User: A tryptophan sits on one strand of this site, near two phenylalanines. The target is a cation:proton antiporter regulatory subunit from Evansella clarkii, possibly just one domain of it.

Target sequence: MTDLPGVGKKVSFINGEEKLIVMIFHYTGKRELYFFEDYEDDDPIFTFKLSTEEANQLGAQFLGAALGPETGIDRERMKKIQKQAVVEWLDITKHSSFAGNSFGELNKLTPTGISILGIFRNDDFIASPDENSLLEIKDTLMLVGKRALVKEFIRSCEEVN

Starting minibinder: SESLDELSDKQIEQLVKMVKKVLRKFVKSGMDDEEILVFILAVIKEYVKFKGGEDSSFDDLSPEVKIEILDSIYDEFKEQGVEDVYIVLKEELL

How does the binder sit?

Model: Its first helix lies against the target's Phe120 and Phe125, its second runs from Met78 to Trp89, and its fourth meets Ile73 and Arg75. Every structure and outcome here comes from computer prediction, with nothing measured in the lab. Each mutant alters the binder and is compared with the current lead, initially the starting design.

User: Do leucine in place of Lys25 and threonine in place of Val38 improve predicted binding?

Model: No, it gets worse. In the first helix, Lys25 hydrogen-bonds to the backbone of target Ile116, which leucine cannot do. In the second, the more polar threonine keeps target Ile81 and Gln82 but loses Met78. Either loss could be responsible.

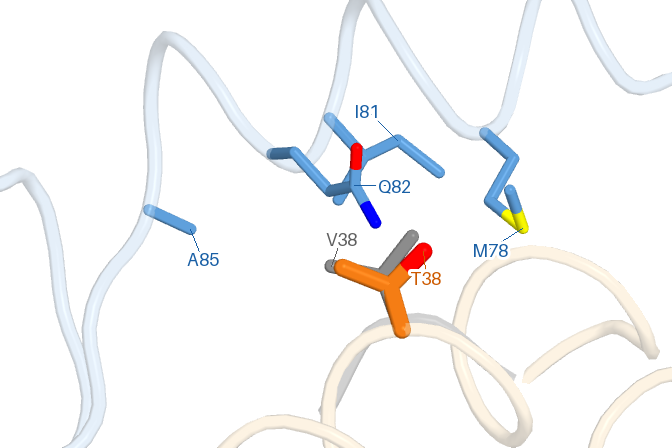
Threonine in place of Val38 near target Met78, Ile81 and Gln82, with the old side chain gray, the new one orange and target residues blue. In every panel, a dashed line is a polar contact in that particular model; the discussion ignores those that don't recur across predictions.

User: Any predicted benefit from glutamine in place of Glu35 and aspartate in place of Ile87?

Model: No benefit, no harm, so the lead stays. Both original residues only graze the target, which may explain the tolerance. The pose shifts, with glutamine resting on target Ile81 and aspartate finding no steady partner.

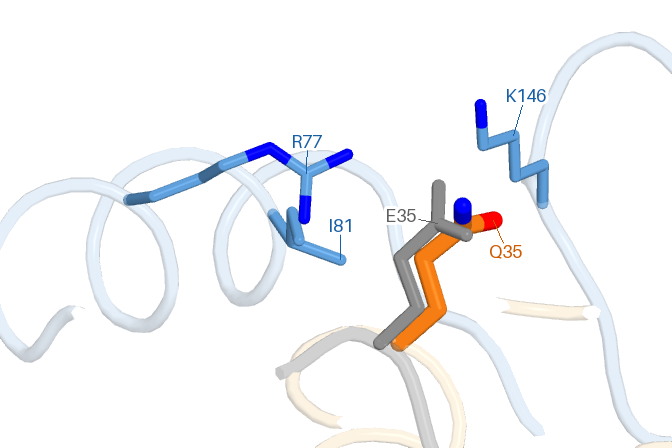
Glutamine in place of Glu35 near target Arg77 and Ile81, with the old binder overlaid on the new pose.

User: Do tryptophan in place of Met18 and asparagine in place of Val88 leave predicted affinity intact?

Model: No, it drops sharply. Met18 nestles against target Phe120, Phe125 and Met142, and tryptophan keeps these while adding Trp89. In the fourth helix, asparagine trades packing on target Thr71 and Arg75 for hydrogen bonds. The contacts alone don't explain so large a fall.

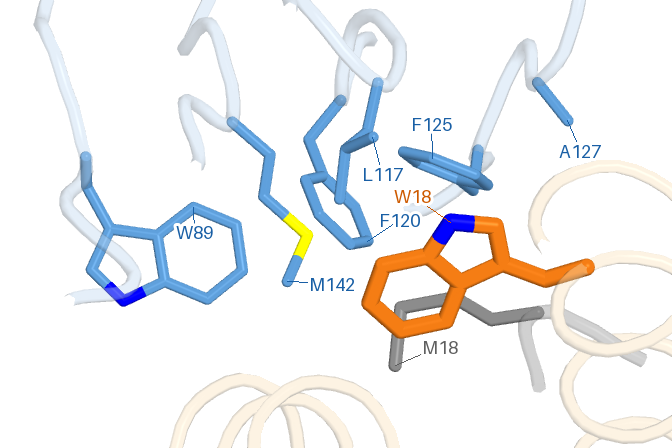
Tryptophan in place of Met18 among target Trp89, Phe120, Phe125 and Met142.

User: Is binding predicted to rise with arginine in place of Lys17 and methionine in place of Leu41?

Model: No, it stays about the same, and neither is kept. Position 17 has no steady contact either way, and methionine merely brushes target Met78 and Gln82, much as leucine brushes Gln82.

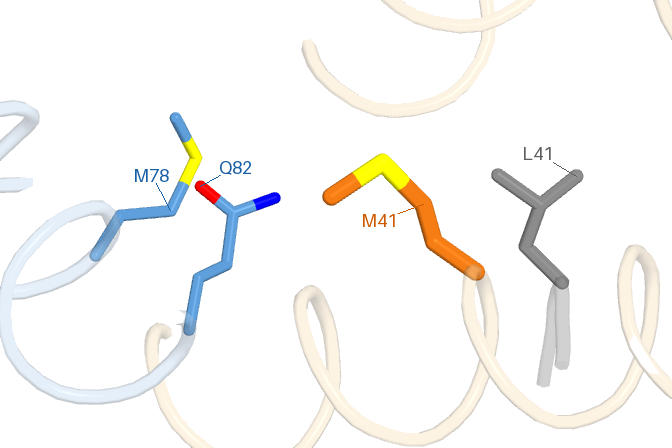
Methionine in place of Leu41 near target Met78 and Gln82.

User: Anything to gain from isoleucine in place of Phe26 and valine in place of Lys51?

Model: No, the pair is a predicted liability. Phe26, in the first helix, lies against target Leu117, which the smaller isoleucine hardly reaches. Valine, being uncharged, gives up Lys51's salt bridge to target Asp123.

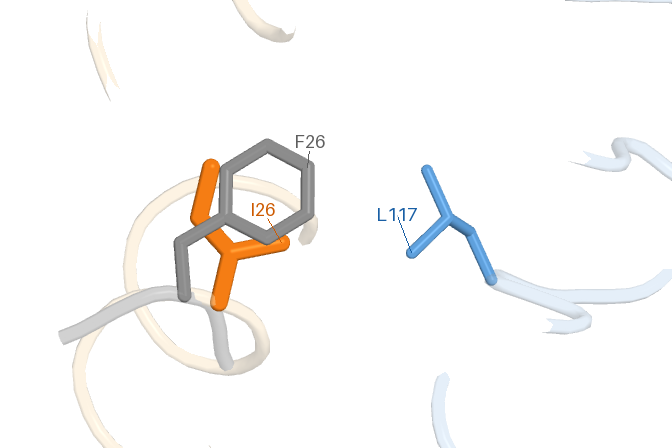
Isoleucine in place of Phe26 beside target Leu117.

User: Does predicted affinity survive arginine in place of both Met18 and Val22?

Model: No, it falls steeply. Both original residues touch target Phe125, and the mutant has no reliable pose from which to read contacts. Two positive charges are probably hard to bury against this greasy patch.

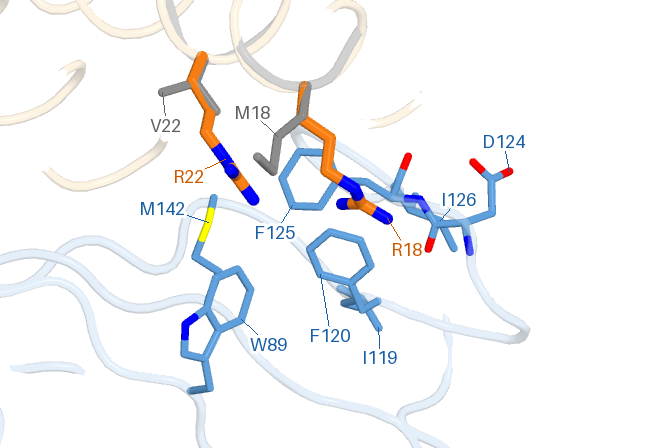
Arginine in place of Met18 and Val22 near target Phe120, Phe125 and Met142, with the mutant overlaid on the lead's pose.

User: Do aspartate in place of Met18 and valine in place of Phe26 strengthen modelled binding?

Model: No, it weakens. The short, charged aspartate keeps target Phe125 but loses Phe120 and Met142, while valine scarcely reaches Leu117. Both changes thin the first helix's hydrophobic packing, a likely cause.

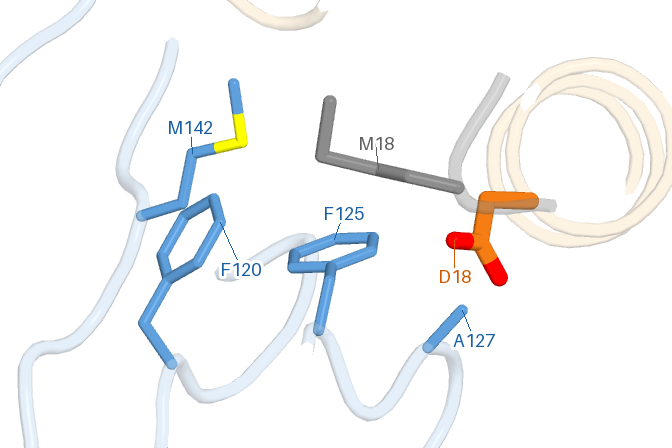
Aspartate in place of Met18 near target Phe120, Phe125 and Met142.

User: Any benefit from tryptophan in place of Phe26 and glutamine in place of Glu34?

Model: None, binding is predicted to suffer. The pose shifts, and tryptophan meets target Ser115 and Val144 instead of Leu117. Early in the second helix, Glu34 forms a salt bridge with target Arg77 and hydrogen-bonds to the backbone of Asp74. Neutral glutamine reduces that bridge to a hydrogen bond and switches its backbone partner to Gly72, which may hold less firmly.

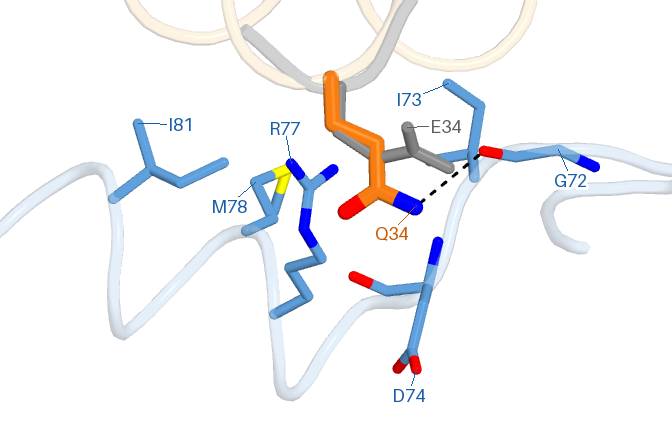
Glutamine in place of Glu34 near target Gly72, Asp74 and Arg77, with the old binder overlaid on the new pose.

User: Does computed affinity hold with glutamate in place of Leu37 and glutamine in place of Phe50?

Model: No, it drops. Position 37 still touches target Met78, but now sets a charge against a nonpolar side chain. Further along the second helix, glutamine keeps target Trp89 but loses Phe120 and Thr140. Added polarity at either spot may be the cost.

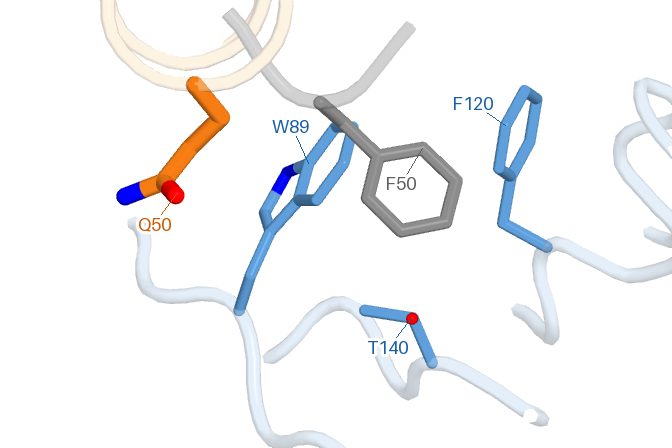
Glutamine in place of Phe50 near target Trp89, Phe120 and Thr140.

User: Do phenylalanine in place of Ala42 and methionine in place of Glu46 make a better predicted binder?

Model: No, a worse one. In the middle of the second helix, alanine only skims target Val87, whereas phenylalanine covers Ala85 and Val87. Methionine keeps target Trp89 but loses Glu46's contact with Val87. The ring may be too bulky, or position 46 may need its polar tip.

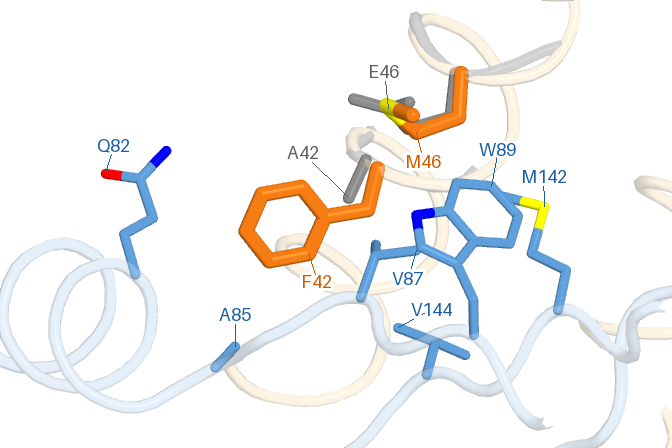
Phenylalanine in place of Ala42 and methionine in place of Glu46 near target Ala85, Val87 and Trp89, with the old binder overlaid on the new pose.

User: Any predicted gain from glutamine in place of Glu46 and isoleucine in place of Phe50?

Model: Neither gain nor harm, so the lead stands. Glutamine retains target Val87 and Trp89, suggesting the charge is dispensable. Isoleucine loses target Phe120 and Thr140, as glutamine did at position 50, so those losses alone probably don't explain that earlier drop.

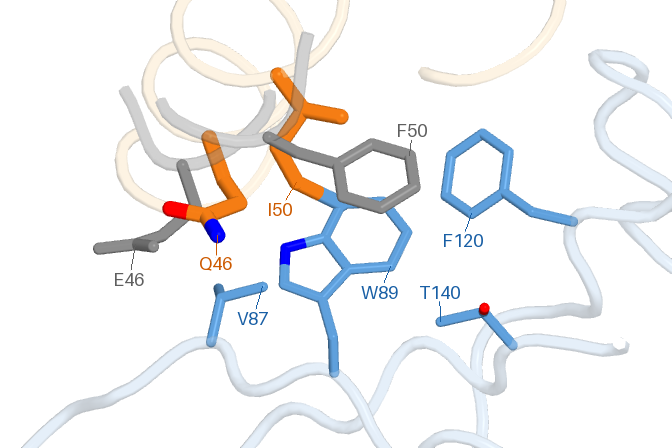
Glutamine in place of Glu46 and isoleucine in place of Phe50 near target Val87, Trp89 and Phe120.

User: Do glutamine in place of Ser29 and tyrosine in place of Phe39 preserve predicted affinity?

Model: It actually increases, and this mutant becomes the current lead. Ser29, at the end of the first helix, has no steady contact, but the longer glutamine reaches target Thr112 and hydrogen-bonds to the backbone of Gly113. Tyrosine keeps the ring's packing on target Ala85 and Val144, adds Gly145, and hydrogen-bonds to the backbone of Lys146. Either new bond could help.

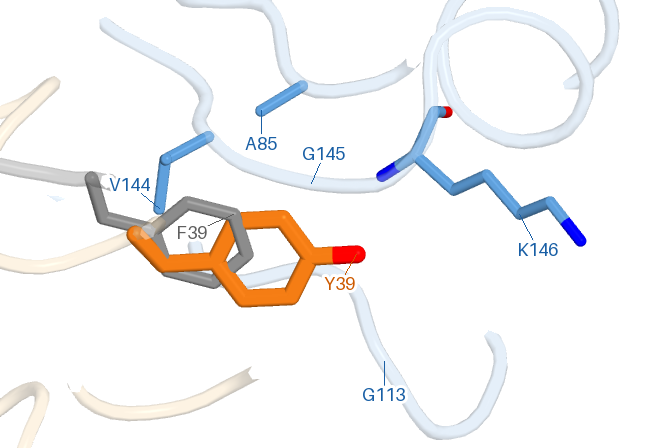
Tyrosine in place of Phe39 near target Ala85, Val144, Gly145 and Lys146.

User: Do phenylalanine in place of Val22 and alanine in place of Glu46 improve modelled binding?

Model: No, it declines. In this lead Val22 touches target Leu117, and phenylalanine adds Phe125 and Met142. Alanine, however, loses Glu46's hydrogen bond to target Trp89 and its contact with Met142. Binder Val43 also comes away from target Leu117 and Val144, perhaps because the new ring crowds the interface.

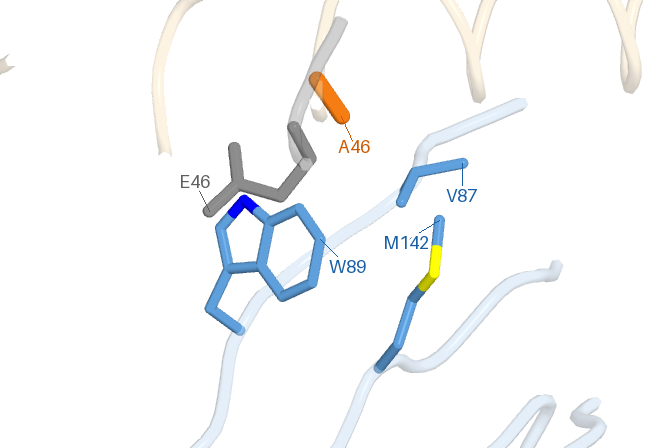
Alanine in place of Glu46 near target Val87, Trp89 and Met142.

User: Any benefit from leucine in place of Ala42 and alanine in place of Glu91?

Model: Yes, a predicted benefit, and both join the current lead. Leucine spans target Ala85, Val86 and Val87, perhaps filling the space more comfortably than phenylalanine. In the fourth helix, alanine gives up the salt bridge to target Arg75 and settles on Ala60, while binder Glu92 takes over the bridge. Neither change can be credited alone.

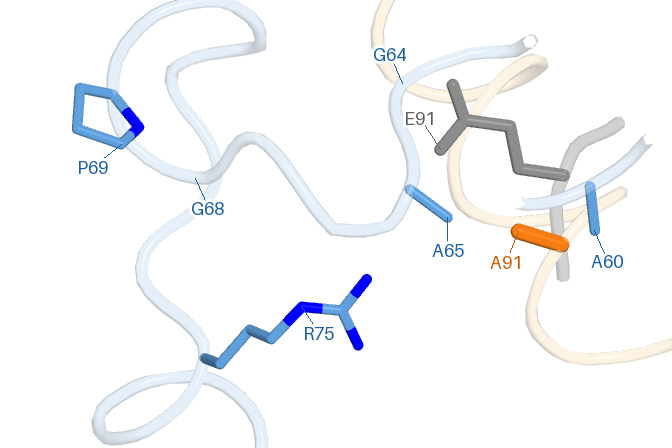
Alanine in place of Glu91 near target Ala60 and Arg75.

User: Is predicted affinity intact with tyrosine in place of Lys21 and leucine in place of Tyr47?

Model: No, it falls. Lys21 rests on target Ser128, and tyrosine adds Phe125, Ala127 and a hydrogen bond to Ser128's backbone. Leucine packs against target Met142, which Tyr47 only grazes. Yet binder Lys10 loses its salt bridge to target Asp124, and binder Gln14 lets go of target Phe125 and Ala127, possibly outweighing those gains.

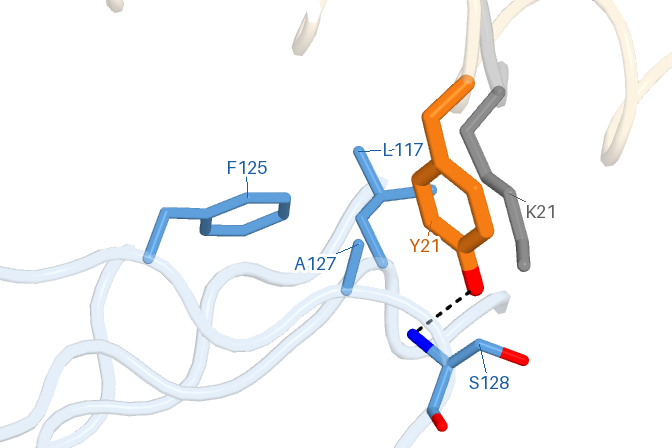
Tyrosine in place of Lys21 near target Phe125, Ala127 and Ser128.

User: Does tyrosine in place of Lys21, paired with lysine in place of Ile87, raise predicted binding?

Model: No, it lowers it. Tyrosine touches target Leu117, Ala127 and Ser128, while position 87 moves from target Leu63 to Thr71. The binder again loses Lys10's salt bridge and Gln14's contact with target Ala127. The repetition suggests that the ring unsettles the first helix, though it is never tested alone.

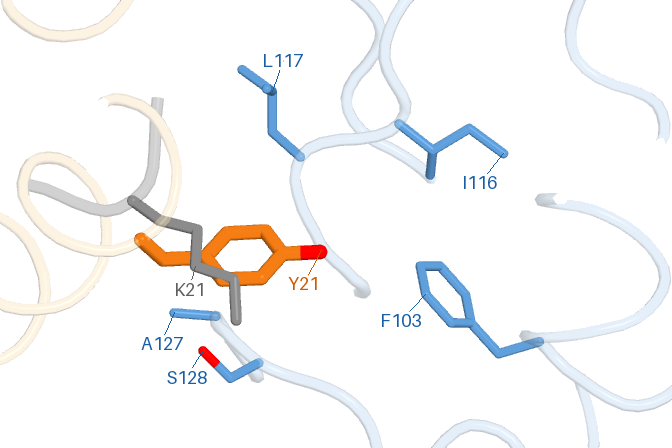
Tyrosine in place of Lys21 near target Leu117, Ala127 and Ser128.

User: Which design comes out best overall?

Model: The one carrying Gln29, Tyr39, Leu42 and Ala91. It is predicted to bind better than the start, with a confidently modelled interface.

Final sequence: SESLDELSDKQIEQLVKMVKKVLRKFVKQGMDDEEILVYILLVIKEYVKFKGGEDSSFDDLSPEVKIEILDSIYDEFKEQGVEDVYIVLKAELL

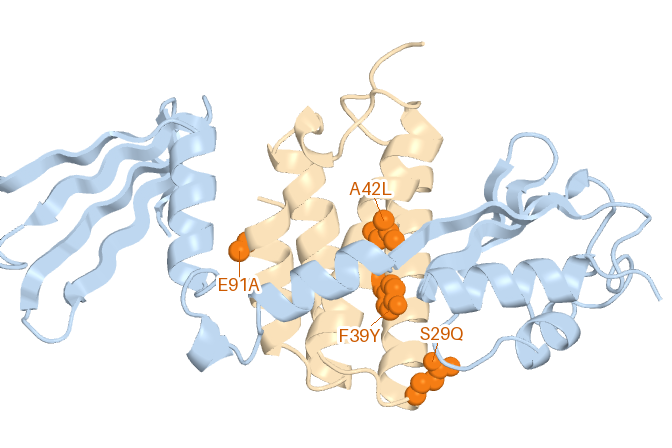
The whole final complex, with the target pale blue, the binder pale orange and side chains that differ from the start as orange spheres.

User: So what does this target want from a binder?

Model: The predictions favor a hydrophobic middle with polar contacts around it, though paired changes make single positions uncertain. On the binder's first helix, that means Met18 and a small nonpolar Val22 against the target's Leu117, Phe125 and Met142 patch, with Phe26 alongside. On the second, it means Leu37 and Val38 on target Met78, Leu42 over Ala85 to Val87, glutamate or glutamine at 46, and a nonpolar residue at 50 against Trp89.

Around these, the predictions favor binder Gln29 and Tyr39 bonding to the target's backbone, Ala91 against target Ala60, and salt bridges from binder Lys10, Glu34 and Glu92 to target Asp124, Arg77 and Arg75, respectively. They argue against charges at binder positions 18, 22 and 37, smaller side chains at 26, and larger rings at 18, 21, 22, 26 and 42, even where those rings touch more of the target.